# Editing a nanobody against a GNAT family acetyltransferase

The target was a GNAT family acetyltransferase from Bacillales.

Target sequence: MWPDRELDYIKLKDDEMGQHYGLFVSDQLVSVISLFIENNEAQFRKFATLAGQQGQGYGSQLLSYTIQQAKQAGVQRIYCNARTEKTGFYSKFGLLPTGDSFVRGGKSYVIMERVYAASSSTSHHDSSSEA

Starting nanobody, numbered sequentially along the chain: QVKLQESGGGLVQPGGSLRLSCASSVPLEGDDYLGWYRQAPGKQRELVAGIYLPTSTRYADSVKGRFTISRDDAKNTVFLQMNSLTTEDTAVYYCNAAFPDGDDLLDYWGQGTQVTVSS

The two are predicted to dock like this:
Amino acid sequence: MWPDRELDYIKLKDDEMGQHYGLFVSDQLVSVISLFIENNEAQFRKFATLAGQQGQGYGSQLLSYTIQQAKQAGVQRIYCNARTEKTGFYSKFGLLPTGDSFVRGGKSYVIMERVYAASSSTSHHDSSSEA
Amino acid sequence: QVKLQESGGGLVQPGGSLRLSCASSVPLEGDDYLGWYRQAPGKQRELVAGIYLPTSTRYADSVKGRFTISRDDAKNTVFLQMNSLTTEDTAVYYCNAAFPDGDDLLDYWGQGTQVTVSS
């Protein structure tokens, strides 16, 4: 009840390097994310949620909002460097693992992406091969 | 392990000014989310001013034009300059800092400093 009435999605900063968003609940910052748009593609990074507030859906709400902002900006692809143990979370937003993975700082990552095509079917190669 | 220590509160007449300071025990860096909040008796704590990702600021409508948040990273300090104070600004003022750590935000609160505006 209270959280729905008091949720605010705020662009905290907009500079040459990216768009930075925060989710506020009752004036408290509970989740943050950075969105970087280049060449009709968006990467999100620095996605973090207040440690005492995880499991409340705030991260999901902010990510959904951020994806919507990227789509409104006209991007055709959104991606992130996902921790391998978090791929299930990002899959709920339509992101799929790529074949690209790496290790950094002792942690395993896979690049996850979602591609938006205005008229595309699920069989883009099938359309090409029909010729 | 992070400690925030406020100072600069006190009693002031309407129309007066105060400057609040918040010292951080750890370095302030460009990925920090810093703010001042206040809580009047019987009210919920509310945002007064925030400064995010070193330069972006946000103010409550009730303080716009009168209050200014700033930071001095060399001194690990956040400030709130409060001008043209009214009795409605009477509250305990709290410093808040949120630091990203992986997929967690770790937030910290000062103990608060009382501001009382009274004639």
């Amino acid at each position: 009840m209270w959280p729905d009435r008091e949720l605010d999605y705020i662009k905290l900063k907009d500079d040459e390097m990216g768009q930075h968003y925060g989710l506020f609940v009752s004036d408290q910052l509970v989740s943050v994310i950075s969105l970087f748009i280049e060449n009709n593609e968006a990467q999100f990074r620095k996605f973090a949620t207040l440690a005492g507030q995880q499991g409340q859906g705030y991260g999901s709400q902010l990510l959904s909002y951020t994806i919507q902002q990227a789509k409104q900006a006209g991007v055709q692809r959104i991606y992130c460097n996902a921790r391998t143990e978090k791929t299930g979370f990002y899959s709920k937003f339509g992101l799929l693992p790529t074949g690209d993975s790496f290790v950094r700082g002792g942690k395993s990552y896979v690049i996850m992406e979602r591609v938006y095509a205005a008229s595309s079917s699920t069989s883009h190669h099938d359309s090409s091969s029909e010729a | 392990q992070v400690k925030l220590q406020e100072s600069g509160g006190g009693l002031v007449q309407p129309g007066g000014s105060l400057r609040l300071s918040c010292a951080s025990s750890v370095p302030l860096e460009g990925d920090d989310y810093l703010g001042w909040y206040r809580q009047a008796p019987g009210k919920q704590r509310e945002l007064v001013a925030g400064i995010y990702l070193p330069t972006s600021t946000r103010y409550a409508d009730s303080v716009k034009g009168r209050f200014t948040i700033s930071r001095d990273d060399a001194k690990n300090t956040v400030f709130l300059q409060m001008n043209s104070l009214t009795t409605e600004d009477t509250a305990v003022y709290y410093c808040n800092a949120a630091f990203p750590d992986g997929d967690d935000l770790l937030d910290y609160w000062g103990q608060g400093t009382q501001v009382t505006v009274s004639s």

Every structure and binding outcome here was predicted by computation rather than measured.

## Design 1: Y33G, D103M

Binder Tyr33, in CDR1, rested against target Leu12, Leu29 and Val32. Binder Asp103, in CDR3, formed a salt bridge with target Lys86 and backbone hydrogen bonds to Thr49 and Gln54. After Y33G and D103M, the binder was predicted to hold the target more loosely than the starting design did.

Gly33 made no stable contact. Met103 kept the Thr49 bond and touched target Phe47, Lys86, Phe89 and Tyr90, which apparently did not compensate for the lost ring and salt bridge.

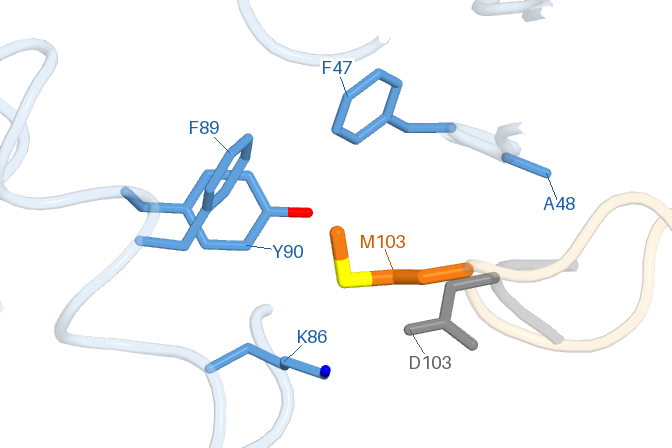
D103M, old side chain gray and new orange, with target Phe47, Lys86, Phe89 and Tyr90 in blue. Throughout, dashed lines are the polar contacts of just the one model drawn; the text counts only contacts that most of the models share.

## Design 2: Y33V, L105Y

Y33V shrank the same tyrosine. L105Y enlarged CDR3's Leu105, which sat among target Val32, Ala48, Thr49 and Leu50 and bonded backbone to backbone with Thr49 and Ala51. The model indicated severely impaired binding.

The binder could not be placed reliably. Lost aromatic packing or crowding at position 105 could have been responsible.

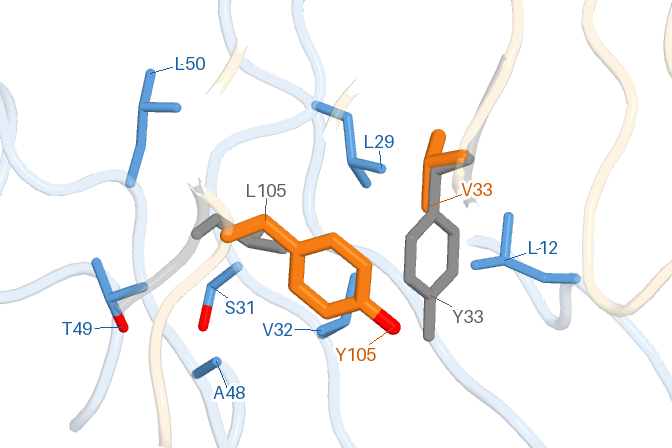
L105Y and Y33V overlaid on the earlier pose, near target Leu12, Leu29, Val32 and Leu50.

## Design 3: R58Y, D103Q, L105W

R58Y replaced a CDR2 arginine touching target Ile10, D103Q removed the charge facing target Lys86, and L105W enlarged the leucine beside target Val32. Predicted binding worsened greatly.

No dependable binding geometry emerged, so tryptophan's bulk and the missing charge remained only suspects.

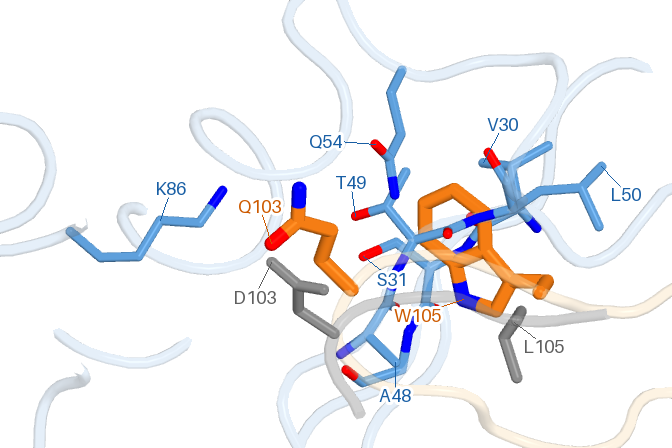
L105W and D103Q overlaid on the earlier pose, near target Val32, Thr49 and Lys86.

## Design 4: Y33I, D103N, L105D

Y33I, D103N and L105D changed the binder's ring beside target Leu12, its acid facing Lys86 and its leucine beside Val32. Together they were a large loss for modelled binding.

The binder's placement was again uncertain. Putting aspartate in a largely nonpolar site was plausibly costly, since charged groups resist losing their water.

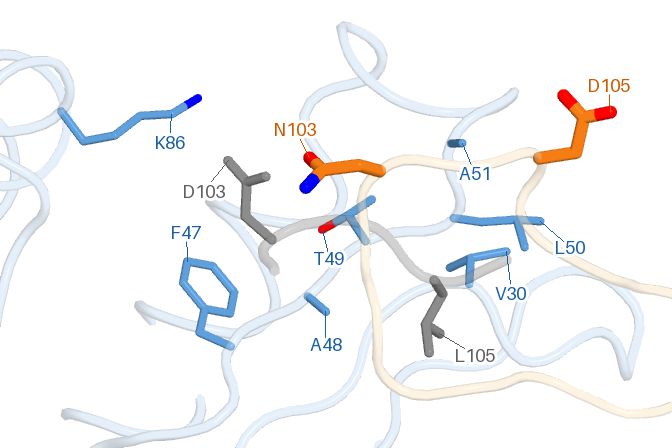
L105D and D103N overlaid on the earlier pose, near target Ala48, Leu50 and Lys86.

## Design 5: P54I, L106D, D107L

P54I replaced a CDR2 proline that grazed target Lys13. In CDR3, L106D replaced a leucine brushing target Ala51, and D107L an aspartate against target Leu50. These edits were expected to strengthen binding and were carried forward.

Ile54 and Asp106 had no lasting contacts, while Leu107 lay against Leu50. Pairing leucines may have helped, but the contacts did not clearly explain the gain.

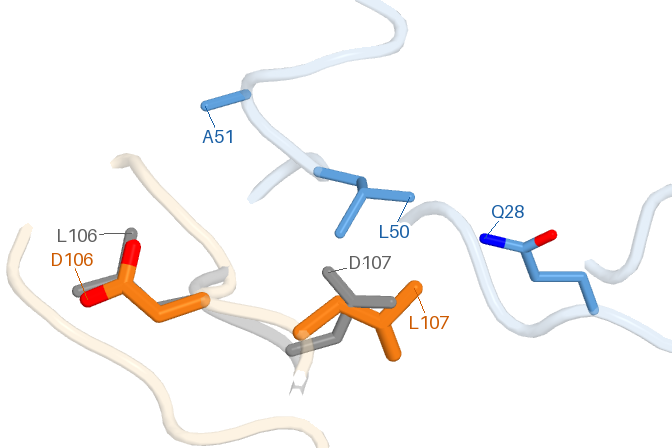
D107L and L106D with target Gln28, Leu50 and Ala51.

## Design 6: Y33W, D103Q, L105F

Y33W and L105F enlarged binder residues touching target Val32, and D103Q neutralized the partner of target Lys86. In predicted binding, this was a long step backward from the best design so far.

The model found no trustworthy arrangement, perhaps because larger rings fitted poorly just as the salt bridge was removed.

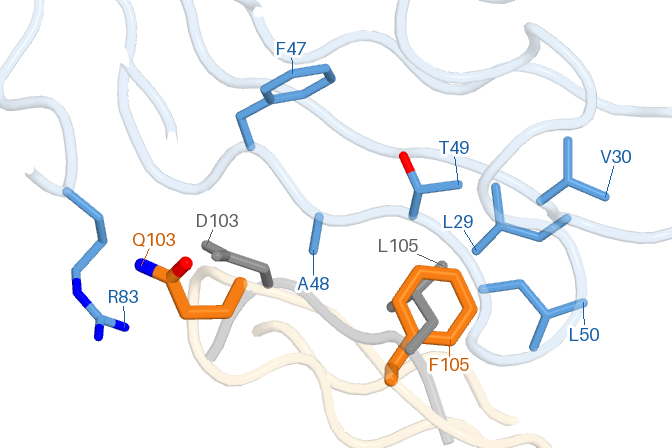
L105F and D103Q with target Leu29, Phe47, Leu50 and Arg83.

## Design 7: A98L, L107E

A98L enlarged a CDR3 alanine lacking stable contacts, and L107E put an acid in place of the leucine against target Leu50. Afterward, the binder was predicted to grip more tightly than the best design so far, and both edits were kept.

Leu98 reached target Leu29 and Leu50, while Glu107 still touched Leu50. Binder Tyr52 also gained contact with Leu29, and binder Asp104 with target Ala51. Filling nonpolar space at position 98 seemed the likeliest benefit, though that edit was never tested alone.

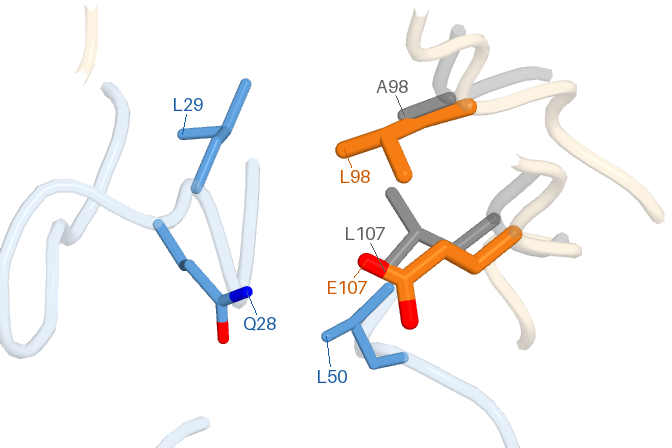
L107E and A98L with target Gln28, Leu29 and Leu50.

## Design 8: S56Y, R58L, D106F, E107W

In CDR2, S56Y replaced a serine that touched target Lys13 and hydrogen-bonded to the Leu12 backbone, and R58L an arginine against target Ile10 and Phe24. D106F and E107W replaced acids near target Ala51 and Leu50. The computation returned greatly impaired binding.

Tyr56 touched Ile10 and Leu12 without the hydrogen bond. The binder shifted, its framework residues Tyr37 and Leu47 losing target Asp27, and its Tyr52 losing Leu12. The added bulk probably disturbed the overall fit.

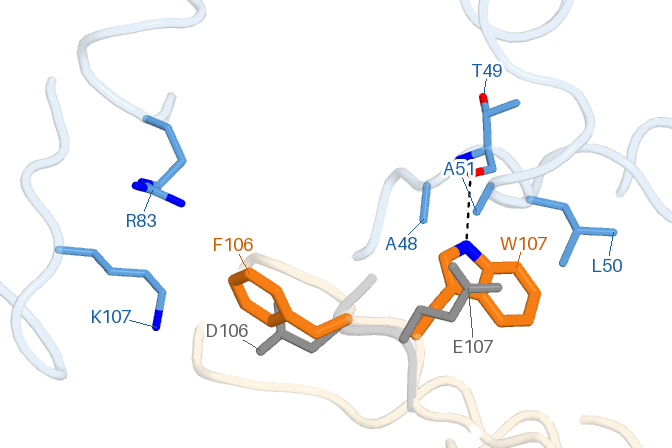
E107W and D106F near target Leu50, Ala51 and Lys107, with the old binder overlaid on the new pose.

## Design 9: G30S, D104T, D106L, E107P

G30S changed a CDR1 glycine without stable contacts. D104T replaced an aspartate touching target Ala51 and hydrogen-bonding to Gln54, while D106L and E107P replaced the acids near target Ala51 and Leu50. Predicted binding improved, and all four edits were carried forward.

The new residues made the same contacts as the old, and binder Arg58 lost target Ile10, so contacts did not explain the gain. Reduced negative charge or a loop stiffened by proline might have contributed.

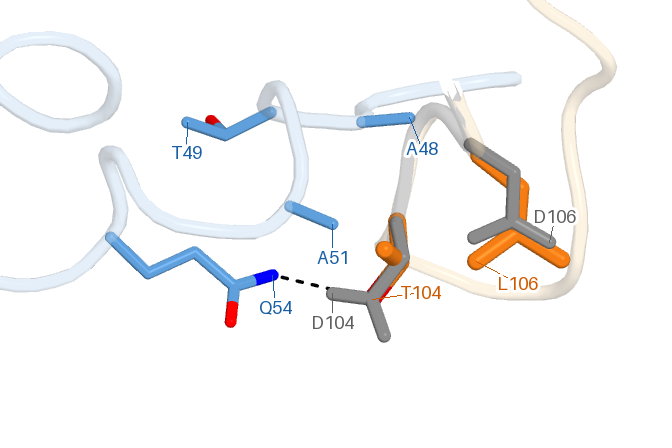
D104T and D106L with target Thr49, Ala51 and Gln54.

## Design 10: Y33L, Y52V, S56R, L106I

Y33L and Y52V removed rings that together covered target Leu12, Phe24, Leu29 and Val32. S56R replaced the serine bonded to Leu12, and L106I a leucine skimming target Ala51. The combination was a heavy loss for computed binding.

Leu33 retained only Leu29, Val52 only Leu12, and Arg56 touched Leu12 without the bond. Binder Leu53 lost its hydrogen bond to target Lys13, and binder Leu98 left Leu29. The smaller side chains probably covered this hydrophobic patch poorly.

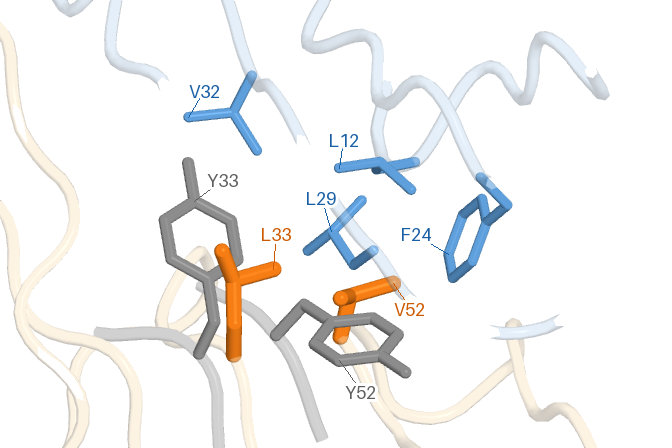
Y33L and Y52V with target Leu12, Phe24, Leu29 and Val32.

## Design 11: R58V, L105V

R58V shortened the arginine against target Phe24, and L105V the leucine reaching target Val32. The pair was expected to weaken binding sharply.

Val105 kept the backbone bonds but fell short of Val32. Val58 had no stable contact, and binder Tyr52 lost target Leu29. Backbone pairing apparently could not replace side-chain reach.

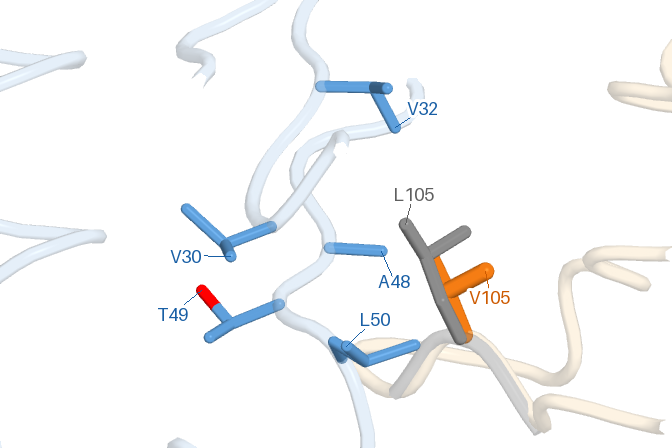
L105V with target Val32, Ala48, Thr49 and Leu50.

## Design 12: Y52P, L105F

Y52P removed the CDR2 ring against target Leu12, Phe24 and Leu29, while L105F replaced the leucine beside target Val32. For modelled binding, this was a major retreat from the best design so far.

Phe105 added target Leu29, Val30 and Ser31, but Pro52 retained only Leu12, and binder Tyr33, Leu53 and Leu98 all lost interactions. Proline may have distorted CDR2, or phenylalanine may have displaced its neighbors.

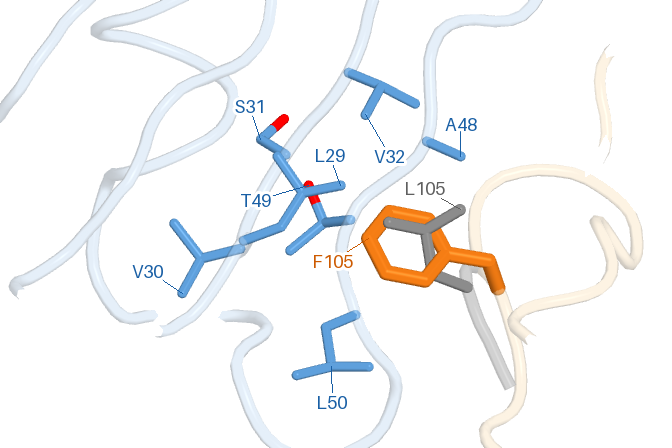
L105F with target Leu29, Val30, Ser31 and Val32.

## Design 13: S30T, T55D

S30T changed a serine with no lasting contact, and T55D a CDR2 threonine that grazed target Lys13. The binder was predicted to hold on about as tightly as the best design so far, and neither edit was kept.

Asp55 formed a salt bridge with Lys13, and binder Arg58 regained target Ile10. Competition from water may have cancelled the new charge pair's benefit.

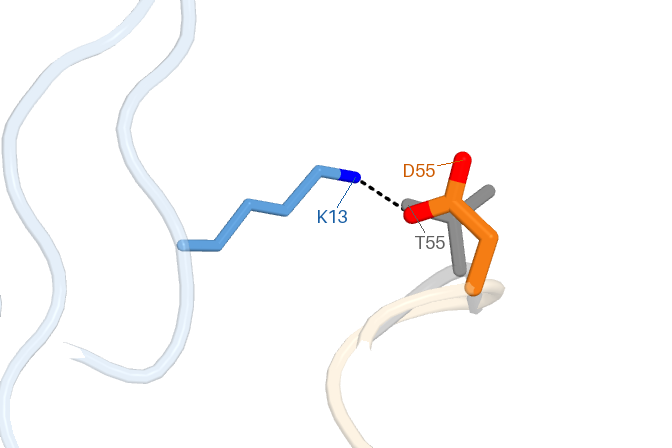
T55D with target Lys13.

## Design 14: L28I, P100L, P107E

L28I in CDR1 and P100L in CDR3 changed residues without stable contacts, and P107E replaced the proline against target Leu50. The model pointed to impaired binding.

Leu100 reached target Lys46, and Glu107 kept Leu50 while hydrogen-bonding to target Gln28. These added contacts left the decline unexplained, though removing the prolines may have loosened CDR3.

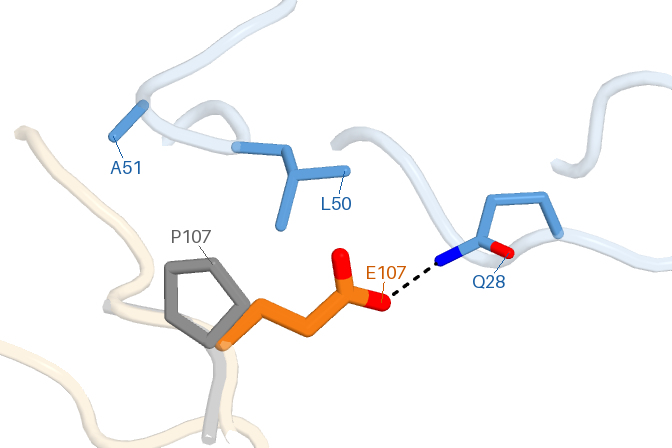
P107E with target Gln28, Leu50 and Ala51.

## Design 15: Y52N, P107V

Y52N replaced the tyrosine against target Leu12, Phe24 and Leu29, and P107V the proline against target Leu50. Computed binding became much worse.

Val107 still touched Leu50, whereas Asn52 made no stable contact. A small polar residue probably suited the hydrophobic patch poorly, although losing the proline could also have mattered.

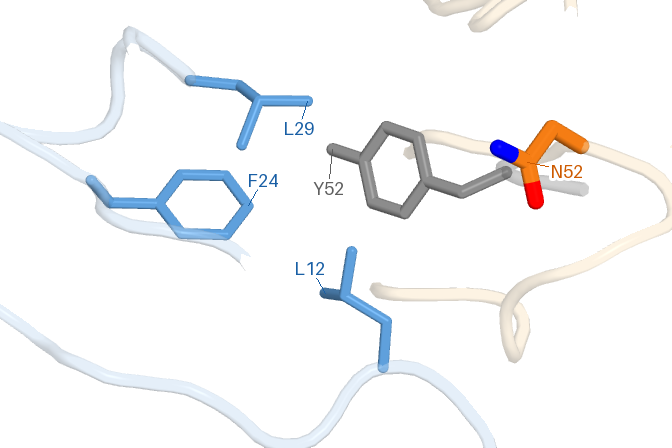
Y52N with target Leu12, Phe24 and Leu29.

## Design 16: D31Y, G102L

D31Y replaced a CDR1 aspartate brushing target Lys46, and G102L a CDR3 glycine lightly touching target Phe47 and Ala48. They were a loss for predicted binding.

Leu102 reached target Arg83 and Lys107, and binder Asp103 gained a salt bridge with Arg83. However, Tyr31 found no stable partner, and binder Tyr33 lost target Leu12, Leu29 and Val32. That lost packing likely outweighed the additions.

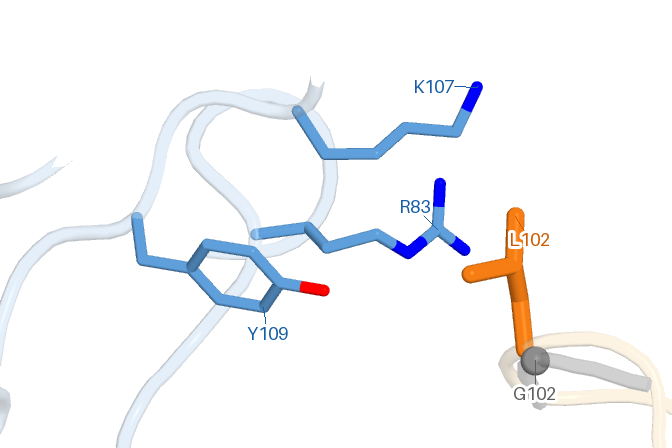
G102L with target Arg83, Lys107 and Tyr109.

## Design 17: L53E, L105M

L53E replaced a CDR2 leucine that touched target Lys13 and His20 and bonded to Lys13 through its own backbone. L105M lengthened the residue beside target Val32. The edits were expected to weaken binding.

Met105 kept leucine's contacts and added target Leu29, Val30 and Ser31, but Glu53 retained only His20. Losing Lys13 plausibly hurt, despite a new salt bridge between binder Arg58 and target Asp27.

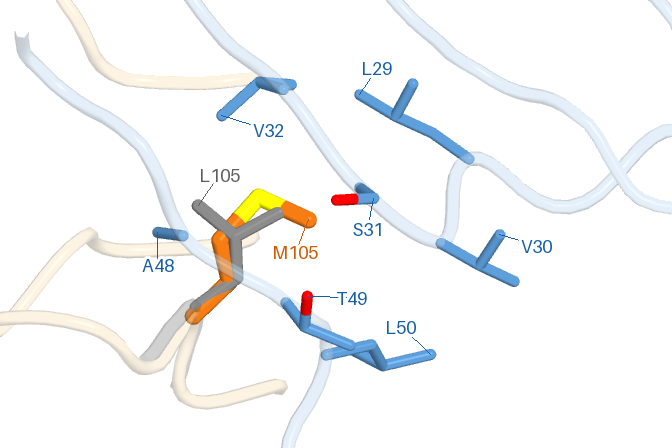
L105M with target Leu29, Val30, Ser31 and Val32.

## The best design and what the target wanted

Design 9 was best overall, with a confidently modelled interface and far better predicted binding than the start. It carried G30S, P54I, A98L, D104T and D107P, with position 106 restored to leucine.

Its sequence: QVKLQESGGGLVQPGGSLRLSCASSVPLESDDYLGWYRQAPGKQRELVAGIYLITSTRYADSVKGRFTISRDDAKNTVFLQMNSLTTEDTAVYYCNALFPDGDTLLPYWGQGTQVTVSS

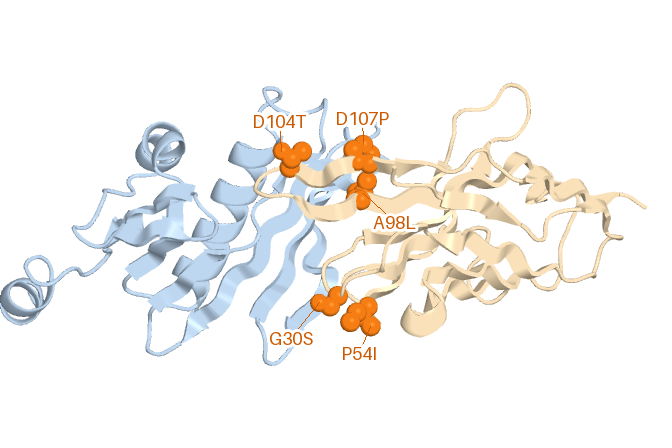
The whole complex, target pale blue and binder pale orange, with side chains that differ from the start as orange spheres.

Because edits always came in groups, preferences at single positions remained inferences. The predictions favored binder Tyr33 and Tyr52 over the hydrophobic patch of target Leu12, Phe24, Leu29 and Val32, with binder Leu98 spanning target Leu29 and Leu50. In CDR3, they favored a leucine at 105 that reached target Val32 while pairing with the backbone of Thr49 and Ala51, and an aspartate at 103 facing target Lys86. Binder Leu53, Ser56 and Tyr37 supplied hydrogen bonds to target Lys13, Leu12 and Asp27, respectively. Varied side chains at binder position 107 touched target Leu50, with proline in the best design.

The predictions disfavored designs that replaced Tyr33 or Tyr52, neutralized Asp103, exchanged Leu105 for something shorter, bulkier or charged, or gained new contacts at the expense of this central packing.